User: Which surface does this 65-residue minibinder cover on its target, a Trichuris peptidase A1 domain-containing protein?

Target: MKSSFVTVLLSFYTAWTNAQNCGGVPTQNLVTLSRVFNFATTDNRLVDSTIATTLQGQGFINLGSIGKILSQNDSSVCGFLHPVRALYSNPLSTTYYIMNDLLYAQRQADGYIPQGTLGWAVPGVGMCGATQKIYELFKVPEGIIQAPESMVSQYLSAGYTYQGVSFAIWPTS

Starting binder: MKTNRQRLQEIAFVVGLSRVPETEEELEELVRRIREFMPDIDPEELANMPVIKEALREVLERAAQ

Computed backbone of the complex, before any changes:
Amino acid sequence: MKSSFVTVLLSFYTAWTNAQNCGGVPTQNLVTLSRVFNFATTDNRLVDSTIATTLQGQGFINLGSIGKILSQNDSSVCGFLHPVRALYSNPLSTTYYIMNDLLYAQRQADGYIPQGTLGWAVPGVGMCGATQKIYELFKVPEGIIQAPESMVSQYLSAGYTYQGVSFAIWPTS
Amino acid sequence: MKTNRQRLQEIAFVVGLSRVPETEEELEELVRRIREFMPDIDPEELANMPVIKEALREVLERAAQ
């Protein structure tokens, strides 16, 4: 075989594999997210297993896994990754997990307290194999809340209205 | 600041209810569901939580009308 034919095939293969990396499904660096809740303070959070253990020593109850999030920005696997950043409201004893940069900046300017990056996720279902939606719902005067799909019917029954998907994450298994 | 009703609403959501308890029977169901999440909690500790004490006071005041 001529060496120029092999070189052409290698170049075509390399370009093909680079295009496939834009929407791949993560298989590494997925960490479990759990909901935790304190019945005395009504503080609710989404946390990894390490923080969940710490908070359970502080009176929080672990409500179970809601899915998995990427612990780092694996952009070579998935081109739709964005950081999900946490902001805490002391008056509301609640934490918001925000992907949208403009909303994050607005809430931080409103006095919400940075809590760091929860992880990396995608804007919607079907991107990079993400299937677990985190919903946004709204009711006056309570405001915006974030809920996994399993809670949506209860919020709708209580008069909340659907606002959209905050972000999507990966299934537990 | 959260009101007690907002706190009760959040607790109700966690335990799978959609409404804030308005009657003693509804409040007893809420407490029963909390115990399912915390089966080892001292019943007096649960009864003495400020959110539960205030809820009971409000329910009893409503019943006295």

Advisor: It covers a hydrophobic patch formed by target F37, F39, I61 and L63, along with T42, L92 and a helical face spanning M151 to A158. Every structure and outcome here is a model's prediction, unverified by measurement.

User: If we introduce E10->G, should we expect a better binder?

Advisor: No, expect a decline. Binder E10, in helix 1, only grazes target F37 and T42, and glycine grazes just F37. Such faint contacts explain little; glycine may destabilize the helix.

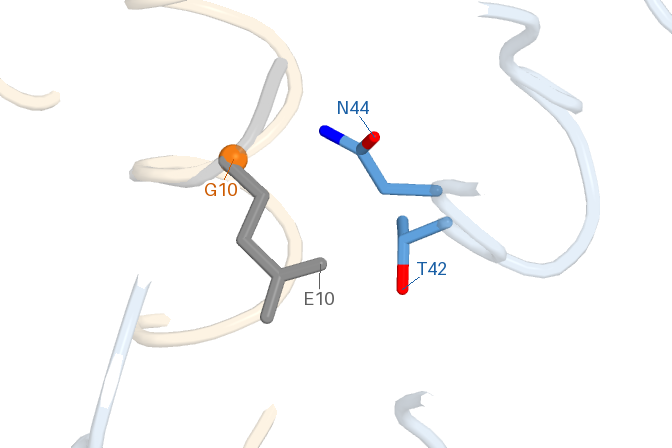
E10->G beside target T42 and N44, with the old side chain gray, the new orange and target residues blue. Each close-up shows one of several predicted models, with close polar atoms joined by dashes; a bond that most other predictions lack is treated as absent in the text.

User: Is binding impaired by Q9->L + M49->F?

Advisor: Yes, severely, the model predicts. Binder position 9 trades a faint touch on target A158 for packing against Y160, while loop position 49 keeps target F39 and A40. These contacts don't explain the drop.

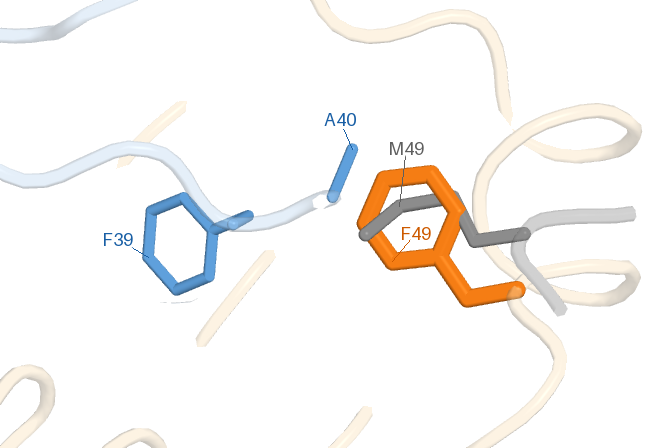
M49->F beside target F39 and A40.

User: Does L17->M improve binding?

Advisor: No, it's predicted to be roughly neutral. Neither residue at this binder loop position holds a lasting target contact. The starting design remains the parent.

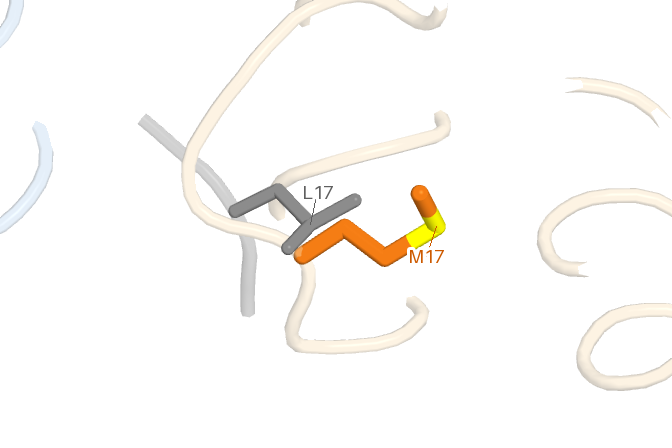
L17->M, with no target residue close enough to draw.

User: What is the expected outcome of K2->M + G16->H?

Advisor: Binding is likely much impaired. Binder M2 still meets target L92 but lacks lysine's hydrogen bonds to T42, and binder M49 loses target A40. New contacts, binder H16 with target M151 and binder E10 with target Y160, apparently don't compensate.

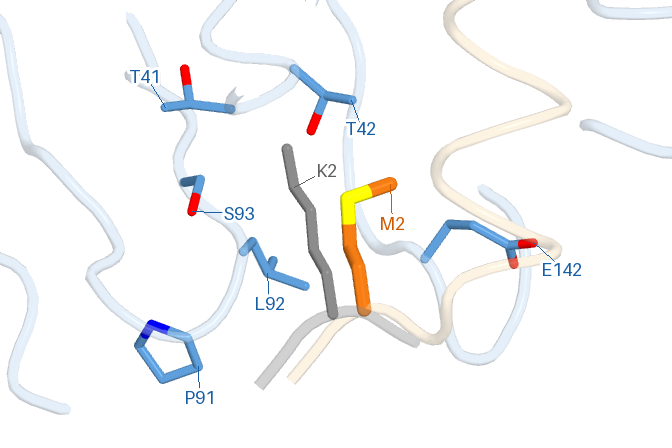
K2->M near target T42, L92 and E142.

User: Would I11->T + M49->T make a stronger or weaker binder?

Advisor: Much weaker, by prediction. Binder position 11 loses target F37 and T42, keeping F39, while position 49 loses F39. Small, polar threonines probably cover these aromatic rings poorly, though neither mutation is isolated.

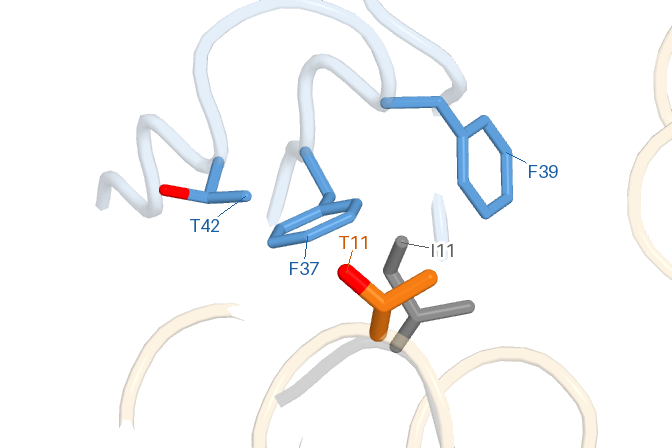
I11->T beside target F37, F39 and T42.

User: Is binding gained or reduced with K2->L?

Advisor: Reduced, in the model. Leucine keeps target L92 and adds a backbone hydrogen bond with P91, but the bonds to T42 disappear. Leaving them unreplaced may be the cost.

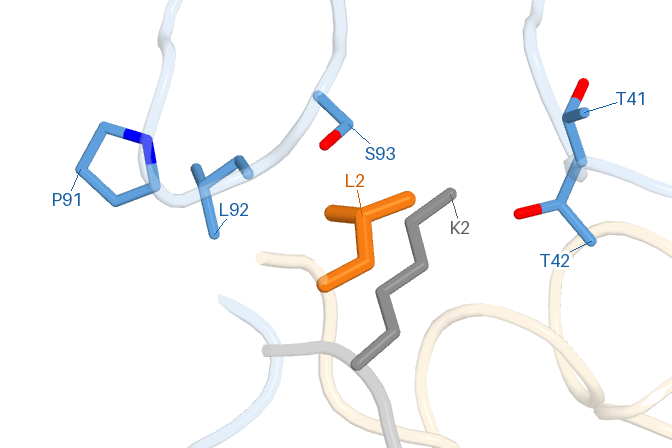
K2->L near target T42, P91 and L92.

User: Should we expect E10->K + F37->L to improve the binder?

Advisor: No, expect a decline. Binder K10 lies against target F37 and T42 and bonds to the T42 backbone, while binder K2 loses its T42 bonds. In helix 2, the smaller L37 retains target I61 but gives up F39 and L63. Either mutation could be responsible.

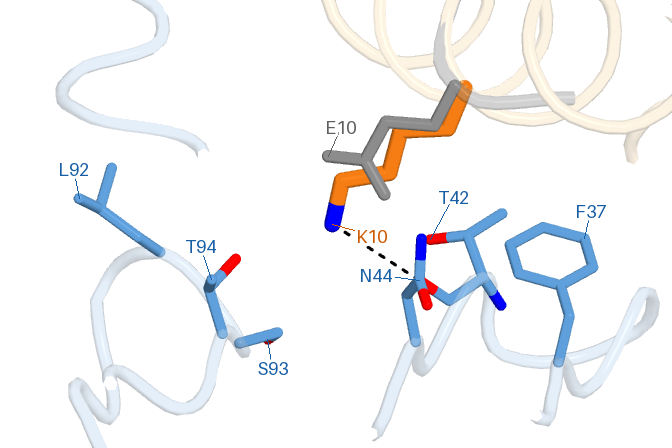
E10->K near target F37, T42 and S93.

User: Is binding impaired by F13->I?

Advisor: Not at all; it's predicted to be enhanced, and this mutant becomes the parent. In helix 1, isoleucine leaves target M151 but keeps Q154, Y155 and A158. Binder E10 settles against target T42, and the binder's L17 backbone bonds to target Q154. A compact hydrophobic side chain may let the helix seat better.

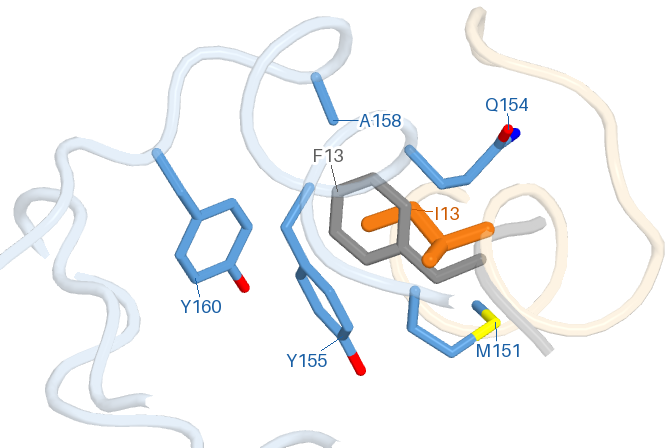
F13->I beside target M151, Q154, Y155 and A158.

User: Does R7->I improve binding?

Advisor: No, it worsens predicted binding. In this parent, R7 on helix 1 hydrogen-bonds to target T42 and the T41 backbone. Isoleucine still touches T42, but its side chain cannot form those bonds, which probably explains the decline.

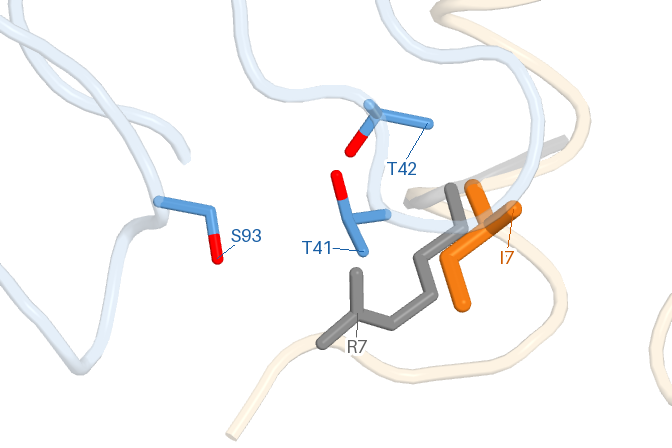
R7->I near target T41, T42 and S93.

User: How should V14->I compare with the parent?

Advisor: It is likely comparable, and valine stays. Both side chains reach from helix 1 to target F37, F39 and L63, so the patch seems to tolerate an extra carbon without rewarding it.

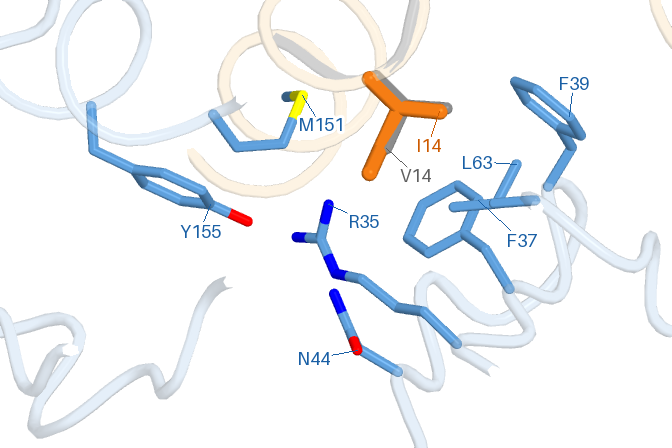
V14->I beside target F37, F39 and L63.

User: Would you call the K2->H mutant stronger or weaker?

Advisor: Weaker, as modelled. Histidine keeps the bond to the target L92 backbone and rests against L92 and E142, but drops the T42 bonds. Binder R7 and L17 also lose their bonds to target T41 and Q154, suggesting that the thinner polar network is costly.

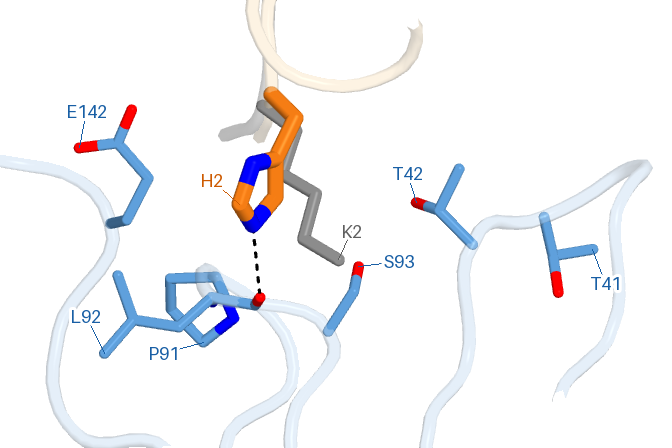
K2->H near target T42, L92 and E142.

User: Is binding gained or reduced with I13->K + I34->L?

Advisor: Sharply reduced, by prediction. Binder K13 retains only target Y155, losing Q154 and A158, while binder L34 still meets target F39. A charge on this largely nonpolar face is the likelier culprit, but the pairing leaves that uncertain.

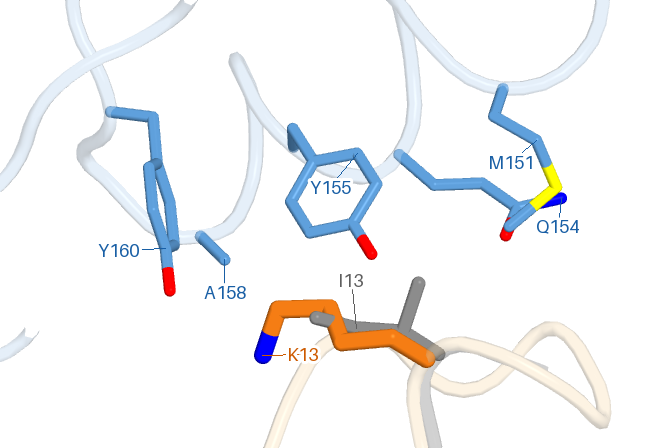
I13->K beside target Q154, Y155 and A158.

User: If we introduce R7->T, should we expect improvement?

Advisor: No, expect a decline. Like isoleucine, threonine touches target T42 without bonding to it or T41, and in both mutants binder M49 loses target A40. Polarity seems insufficient without arginine's reach.

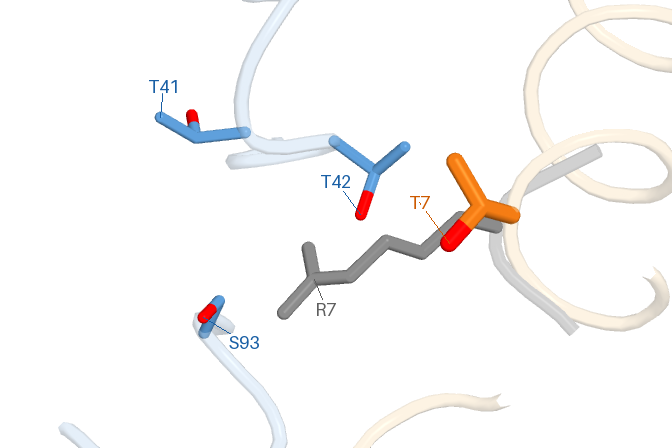
R7->T near target T41, T42 and S93.

User: Does M1->L impair binding?

Advisor: No, predicted binding is preserved, and the parent stays. The binder's first residue only skims target P91, plus N90 as leucine, so little seems to depend on it.

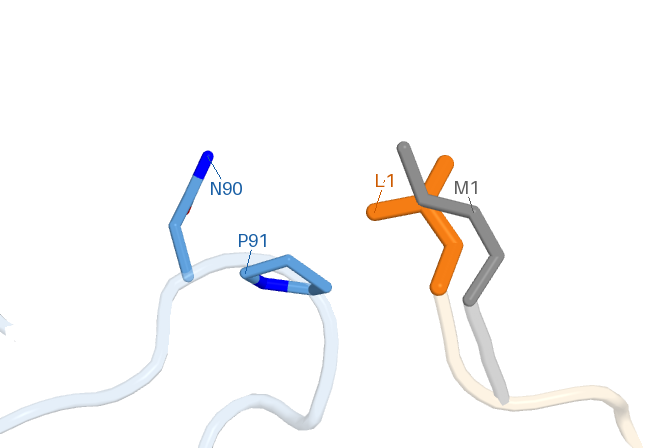
M1->L near target N90 and P91.

User: Does K2->F + F37->W improve binding?

Advisor: No, computed binding is far worse. Binder F2 exchanges hydrogen bonds with target T42 and L92 for contact with P141. Binder W37 keeps target F39, I61 and L63. The lost bonds or tryptophan's bulk could be to blame.

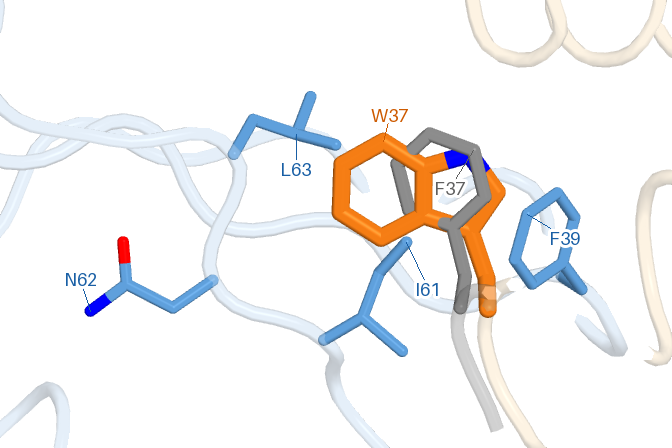
Binder F37->W beside target F39, I61 and L63.

User: What should we expect from K2->L + E10->R?

Advisor: Binding is likely improved, and both mutations are carried forward. Binder L2 gives up lysine's hydrogen bonds and nestles against target L92 and E142. Binder R10 lies along target F37 and T42 and bonds to the backbones of T42, L92 and S93. Binder R7 and Q9 gain bonds to target S93 and A158, respectively.

Arginine's guanidinium group can donate to several backbone carbonyls at once, so it plausibly takes over K2's role. That would fit the earlier decline with K2->L alone, but that parent differs, and no mutant isolates E10->R.

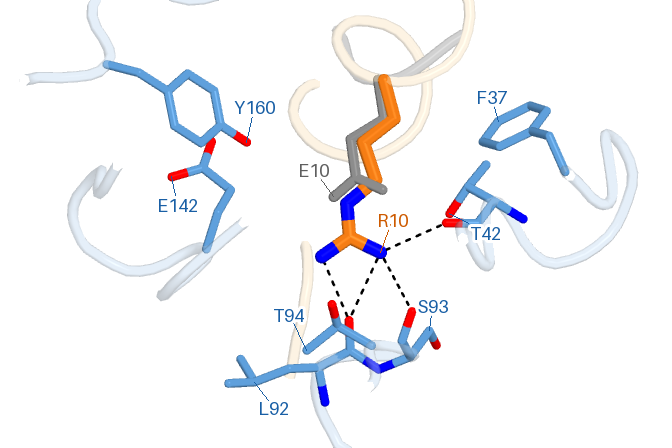
E10->R beside target F37, T42, L92 and S93.

User: Would R10->A + I13->E give a stronger or weaker binder?

Advisor: Far weaker, the model predicts. Binder A10 still touches target F37 and T42 but loses arginine's hydrogen bonds. Binder E13 makes a backbone bond with target Q154, yet puts a charge against Y155 and A158. Both changes plausibly hurt.

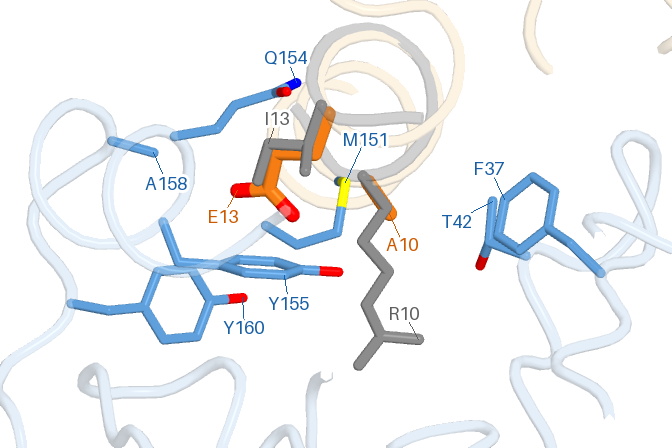
R10->A + I13->E near target F37, T42, Y155 and A158.

User: Which design is best overall?

Advisor: The one carrying K2->L + E10->R + F13->I. It is predicted to bind far better than the start, with a confidently modelled interface.

Final binder: MLTNRQRLQRIAIVVGLSRVPETEEELEELVRRIREFMPDIDPEELANMPVIKEALREVLERAAQ

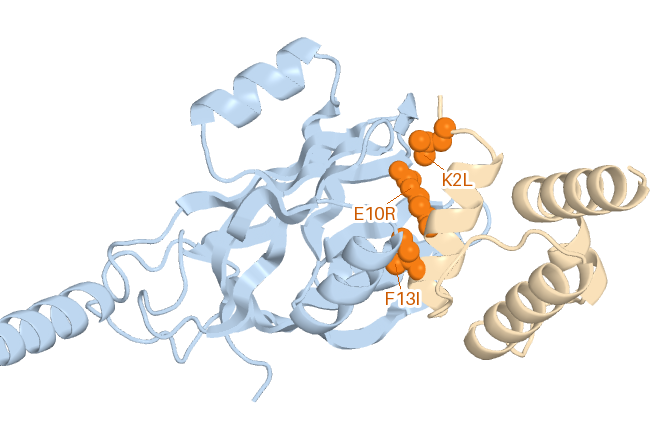
The final complex, with the target pale blue, the binder pale orange and side chains that differ from the start as orange spheres.

User: What does this target want from a binder?

Advisor: The predictions favor hydrophobic cover over the patch around target F39, supplied by binder I11, V14, V15, I34, F37, M38 and M49, with isoleucine also tolerated at 14. Against target Q154, Y155 and A158, they prefer compact isoleucine to phenylalanine at binder position 13. Around target T41, T42, L92 and S93, they favor long hydrogen-bond donors, namely arginines at binder positions 7 and 10. Leucine at binder position 2 is favored only in the design that also has R10.

On the binder, they argue against shortening R7, placing glycine at 10, or removing K2's hydrogen bonds without a replacement. Paired mutations also suggest, less certainly, avoiding charge at 13, threonine at 11 and 49, leucine or tryptophan at 37, and Q9->L + M49->F.